Nanobody substitutions against an Acidobacteriota acylphosphatase

The target was an acylphosphatase from Acidobacteriota: MNIARRFFISGEVQGVGYRFFAQRAAARHQITGYVRNLPDGRVEVWAEGMPANIEGFKKDLATGPRLAIVEKIEEVAVEPTGQYTSFLIER

The starting nanobody, numbered sequentially rather than by an antibody scheme, was: QLQLVESGGGLVQAGGSLRLSCTASGSAGAMGWFRQGPGKEREFVAVIAVRSGRTYYVDSVKGRFTISRDNAKNTLYLQMNSLKSEDTAVYYCAAASEAYGDREYWGKGTRVTVSS

In silico complex, binder last:
Amino acid sequence: MNIARRFFISGEVQGVGYRFFAQRAAARHQITGYVRNLPDGRVEVWAEGMPANIEGFKKDLATGPRLAIVEKIEEVAVEPTGQYTSFLIER
Amino acid sequence: QLQLVESGGGLVQAGGSLRLSCTASGSAGAMGWFRQGPGKEREFVAVIAVRSGRTYYVDSVKGRFTISRDNAKNTLYLQMNSLKSEDTAVYYCAAASEAYGDREYWGKGTRVTVSS
């Protein structure tokens, strides 16, 4: 049974390869959804997948790529849409 | 594709100074320095976020190393003062850029040897 989570990542996380990092991590954990930069400087991630896979993905998001400084990750439980067939980088 | 070329490495006595340079072939959102000592894993040294200008350092180099950037030349610097033997390593420049697929790019490294 898939669940959905919405993550908000704060820090020096834009322009540092975070979105590509998130897409690669999503592929490894079989996560569908999207990642995008927010106007306030955060990164938003929508993730749908099995609960154990979401937990593994969350750990990767908290680490980030080598040049990112992740200061905070916020998690909100949401309802899965079932509408994503892959993990997309949005603008 | 973003290319990075380091220079400025060499042999220096403990207590001395060196300045490393890294020229990037294009724009980056962040640039930083990593190092790999003999028999060790590559470790974080310092990073500068290009837009904000914020800098971050590993604790072992705070107060001794300064990261900076010349925006006009796409050149990253690492001023290394009060060098210690444990600073001996190959120093690598790294950069991330949205313009190049939001990926990490690495230079080939420049060797720094600190003698006692």

Every structure and binding outcome here came from computation, and none was measured in an experiment.

The first candidate carried A94F, at the base of the nanobody's CDR3, and was predicted to diminish binding sharply relative to the start. The alanine had rested against target L67, whereas the phenylalanine version could not be placed reliably on the target. An aromatic ring usually suits a leucine neighbour, so the likely problem was a lack of room.

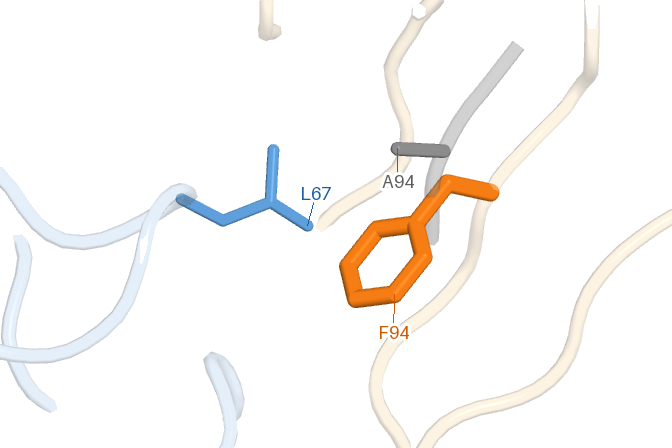
A94F is shown beside target L67, with the old side chain in gray, the new one in orange and the target residue in blue. In every panel, a dashed line is a polar contact in that particular model; some don't hold up in repeat predictions, and the text doesn't count them.

S97L, further into CDR3, left predicted binding essentially unchanged. The serine only grazed target G15, and the leucine merely brushed G15 and V16, so its extra hydrophobic surface apparently found little to cover. Binder A96 gained packing on target L67, while binder E98 lost its hydrogen bond to target N37 and binder D102 lost its polar links to target R19.

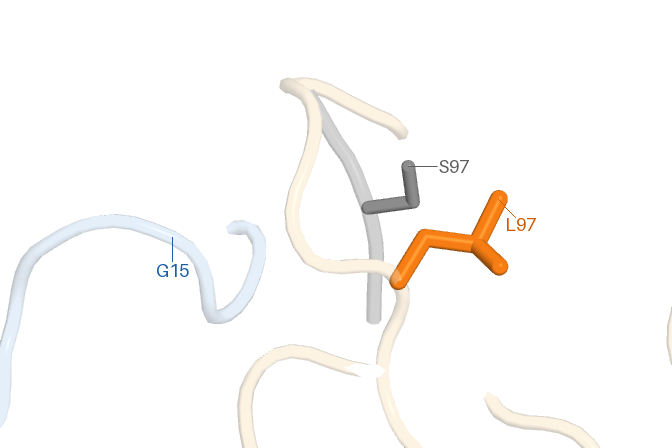
S97L is shown with target G15.

In CDR2, R54K made no appreciable difference to modelled binding. The arginine had formed a salt bridge with target E12, and the lysine kept the positive charge but hardly reached that glutamate. This suggested that the bridge contributed little, as is common for charge pairs exposed to water.

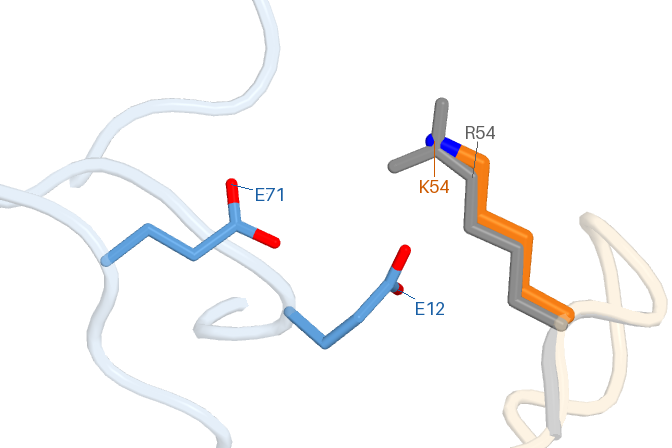
R54K appears with target E12 and E71.

The CDR1 substitution G29R was predicted to diminish binding. The arginine packed against target G15, which the glycine had only skimmed, but binder R103 lost its contact with target F20. A long side chain here may have shifted the nanobody enough to trade a useful contact for a poorer one.

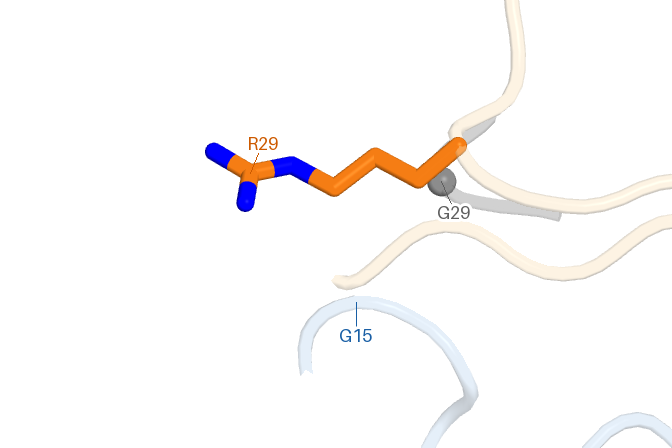
G29R is drawn next to target G15.

At the neighbouring position, A30L also diminished predicted binding. The alanine lay against target V16, and the leucine reached both V16 and E12. Target E12 exchanged a hydrogen bond with binder S52 for one with binder Y56, while binder E98 and R103 lost their links to target N37 and F20, respectively. The added bulk seemed to disturb more than it supplied.

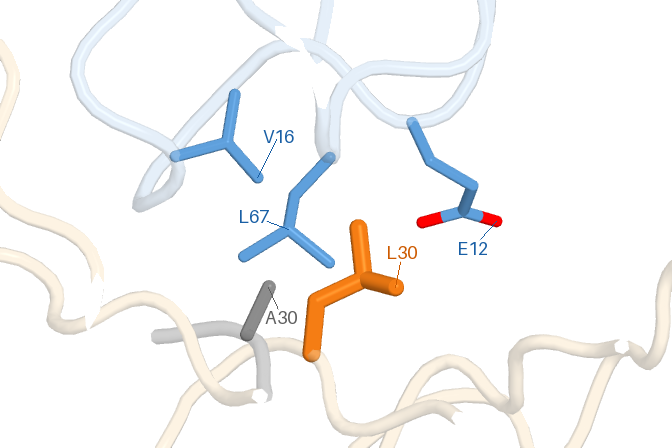
A30L is shown among target E12, V16 and L67.

Reversing a CDR2 charge with R54D left computed binding about level. The salt bridge to target E12 gave way to two negative charges close together, normally an unfavourable arrangement. Elsewhere, binder A30 gained a backbone hydrogen bond with target G15 and binder E104 gained contacts with target P65 and L67, while binder D102 lost its bond to target G17. These shifts may have compensated, but together with R54K the result implied that the bridge was dispensable.

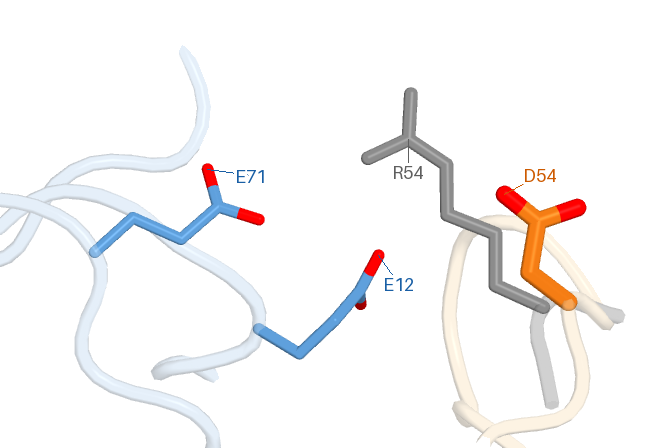
R54D is pictured with target E12 and E71.

The next candidate, A49F in CDR2, was predicted to boost binding and replaced the start as the best design so far. The alanine had contacted only target E12, whereas the phenylalanine also lay against V16, L67 and I69. Binder E104 additionally formed a hydrogen bond to the backbone of target L67. The ring probably filled free space over a hydrophobic patch that a methyl group was too short to cover.

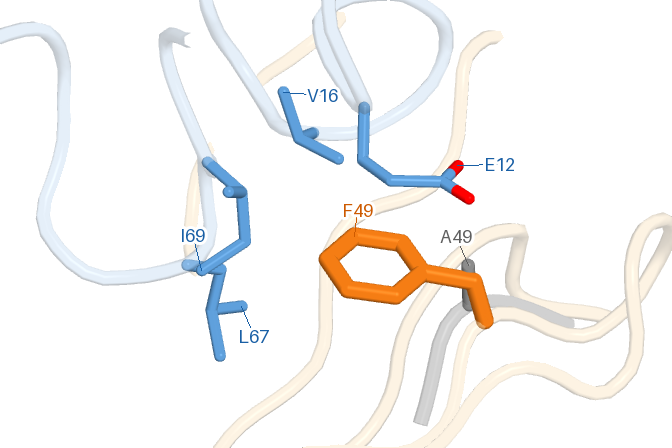
A49F is shown with target E12, V16, L67 and I69.

With F49 carried forward, A96L in CDR3 greatly diminished predicted binding. The leucine kept the alanine's contact with target V16 and added L67, and new contacts appeared elsewhere, including a salt bridge from binder D102 to target R24. However, binder A94 came away from target L67, and binder E98 and D102 lost hydrogen bonds to target N37 and G17. The leucine may have wedged the loop out of a closer fit.

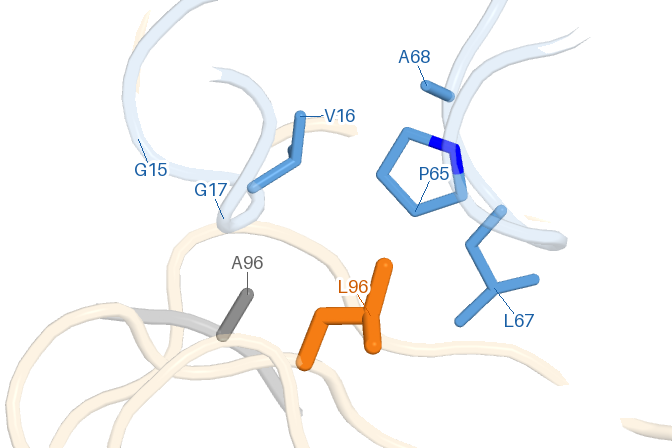
A96L is drawn with nearby target residues including V16, G17, P65 and L67.

A30K, back in CDR1, was expected to diminish binding severely. In the best design so far, this alanine sat just within reach of target G15, V16 and L67, and with lysine there was no trustworthy model of the complex. A long, charged side chain would suit those nonpolar neighbours poorly. Since leucine had also fared worse than alanine, size was probably part of the trouble.

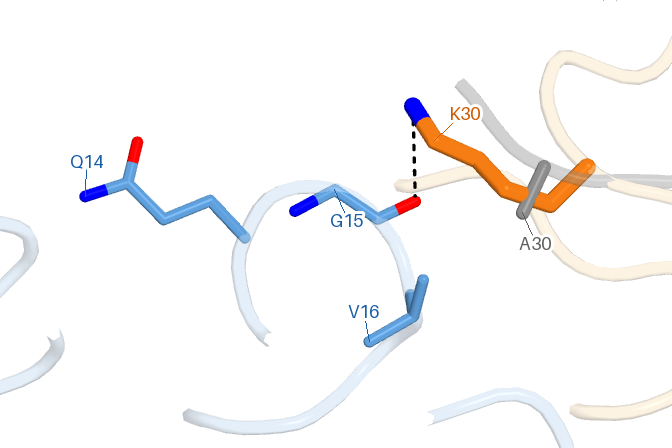
A30K appears alongside target Q14, G15 and V16.

One candidate combined F49A in CDR2 with R103Y in CDR3, and the pair strongly diminished computed binding. Binder F49 had covered target E12, V16, L67 and I69, and binder R103 had leaned on target F20, but the new complex was too uncertain to assign contacts. Removing the ring plausibly explained some of the loss. The tyrosine was never tried alone, so its share remained unknown.

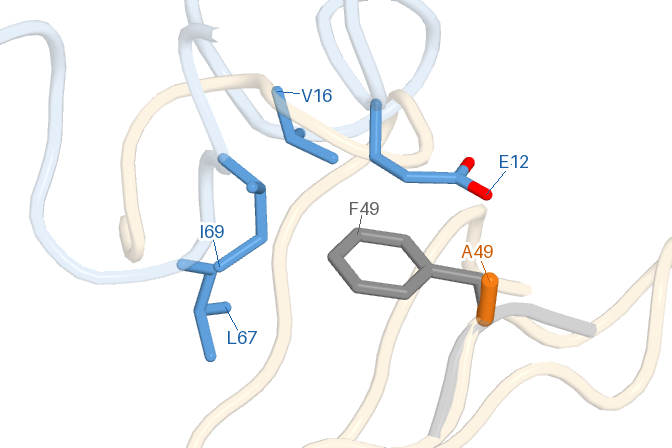
F49A is laid onto the earlier design's pose, with target E12, V16, L67 and I69.

Near the end of CDR3, E104W was predicted to diminish binding by a wide margin. The glutamate had rested on target R66 and hydrogen bonded to the backbone of R66 and L67. Tryptophan touched both residues but made neither bond. Binder A94 also lost target L67, and binder E98 and D102 lost hydrogen bonds. Despite some new contacts elsewhere, a bulky ring appeared to be a poor replacement for a polar group that engaged this loop's backbone.

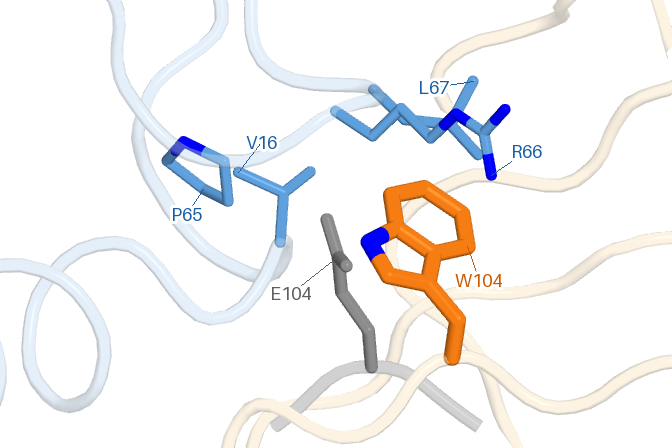
E104W is shown with target V16, P65, R66 and L67.

R51A and Y56S, in and just after CDR2, together boosted predicted binding, and both joined F49 in the best design so far. Position 51 had no consistent target contact as either residue. The tyrosine had packed against target E12 and I69, while the serine only grazed I69. Binder R54 gave up its salt bridge to target E12 and settled against I69, and binder A30 gained packing on target L67. Removing the tyrosine may have made room for this rearrangement, though neither substitution could be credited separately.

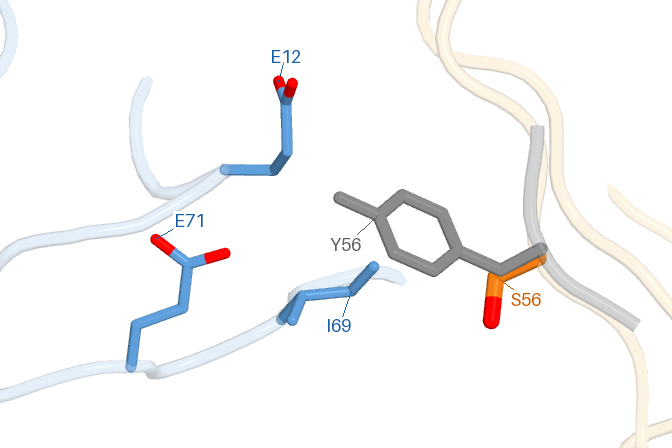
Y56S is pictured with target E12, I69 and E71.

E104W was then tried on this new background, where it again greatly diminished modelled binding. This time the tryptophan lay against target F20, R24 and P65, and the hydrogen bonds to the backbone of target R66 and L67 were once more absent. Binder A30 and A94 lost target L67, and binder W106 lost target R66. Two different ring placements with the same outcome pointed to the value of the glutamate's hold on that loop.

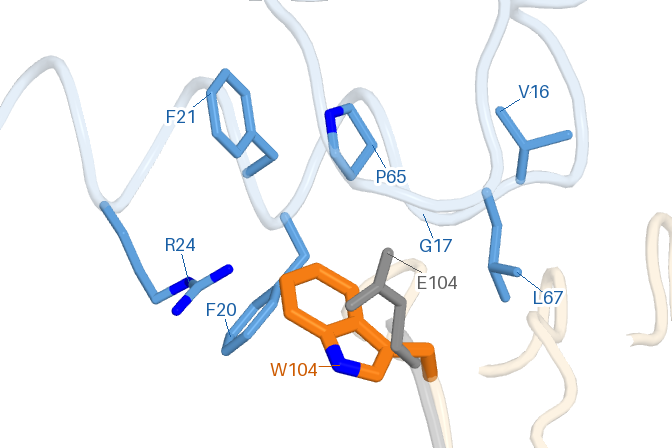
E104W is drawn among target residues including F20, R24, P65 and L67.

The CDR3 substitution R103T was predicted to boost binding and was kept in the best design so far. The arginine had packed against target F20 alone, and the threonine met both F20 and G17. Binder E98 traded its hydrogen bond to target N37 for one to the G17 backbone, and binder F49 reached target A68. Binder A96 took over contact with target L67 from binder A30 and A94. The short, branched side chain probably let CDR3 sit closer, and shedding a positive charge near target R24 may also have helped.

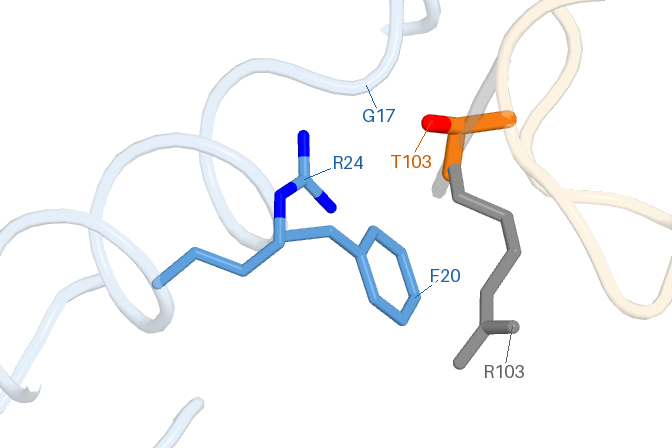
R103T is shown with target G17, F20 and R24.

G29A in CDR1 had a negligible effect on predicted binding and was not carried forward. The glycine lightly touched target G15 and V16, and the alanine made firmer contact with G15 without altering the rest of the interface. Set beside G29R, this suggested that the position could accommodate a methyl group but gained little from it.

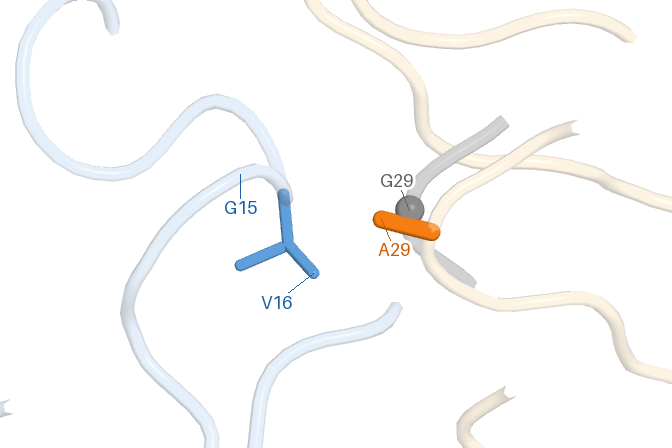
G29A appears beside target G15 and V16.

With E98L in CDR3, computed binding was heavily diminished. The glutamate had packed against target G15, G17 and F20, accepted a hydrogen bond from the G17 backbone and formed a salt bridge with R19. Leucine retained only a glancing contact with G15. Binder F49, A96 and T103 also lost some packing, although binder E104 gained a bond to the backbone of target R66. The carboxylate seemed to anchor CDR3 at the start of the target helix, where backbone NH groups and an arginine would favour a negative charge.

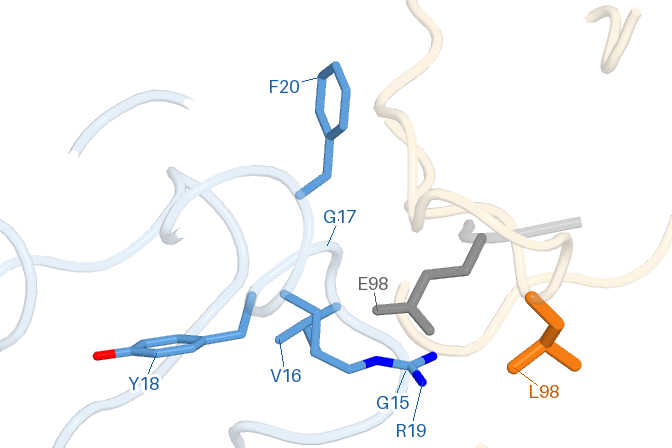
E98L is shown with target residues G15 through F20.

The best design overall carried A49F, R51A, Y56S and R103T, which together were predicted to boost binding greatly over the start, with a confidently modelled interface. Its sequence was: QLQLVESGGGLVQAGGSLRLSCTASGSAGAMGWFRQGPGKEREFVAVIFVASGRTSYVDSVKGRFTISRDNAKNTLYLQMNSLKSEDTAVYYCAAASEAYGDTEYWGKGTRVTVSS

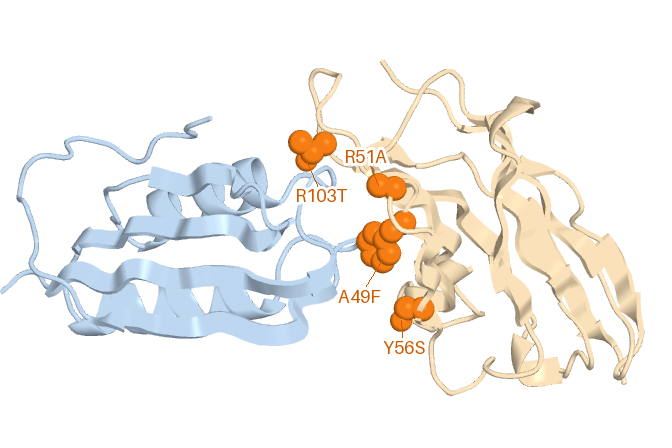
The whole final complex is shown with the target in pale blue, the binder in pale orange and the side chains that differ from the start as orange spheres.

Taken together, the predictions favoured a binder that covered the target's hydrophobic patch of V16, L67, A68 and I69. An aromatic ring at binder position 49 did much of this, supported by binder F34, V47 and A96. They also favoured two glutamates in CDR3. Binder E98 engaged target R19 and the G17 backbone, while binder E104 formed a salt bridge with target R66 in the final model, with binder W106 lying against the same arginine. Replacing either glutamate with the hydrophobic residue tried there was predicted to diminish binding greatly.

Around those anchors, the predictions preferred compact binder side chains: threonine at 103 against target G17 and F20, alanine at 30, 94 and 96, and glycine or alanine at 29. Alanine at 51 and serine at 56 were favoured as a pair, and the charge at 54 mattered little in the starting background. The main thing to avoid was extra bulk at 29, 30, 94 and 96, which diminished predicted binding even when the larger side chain touched more of the target.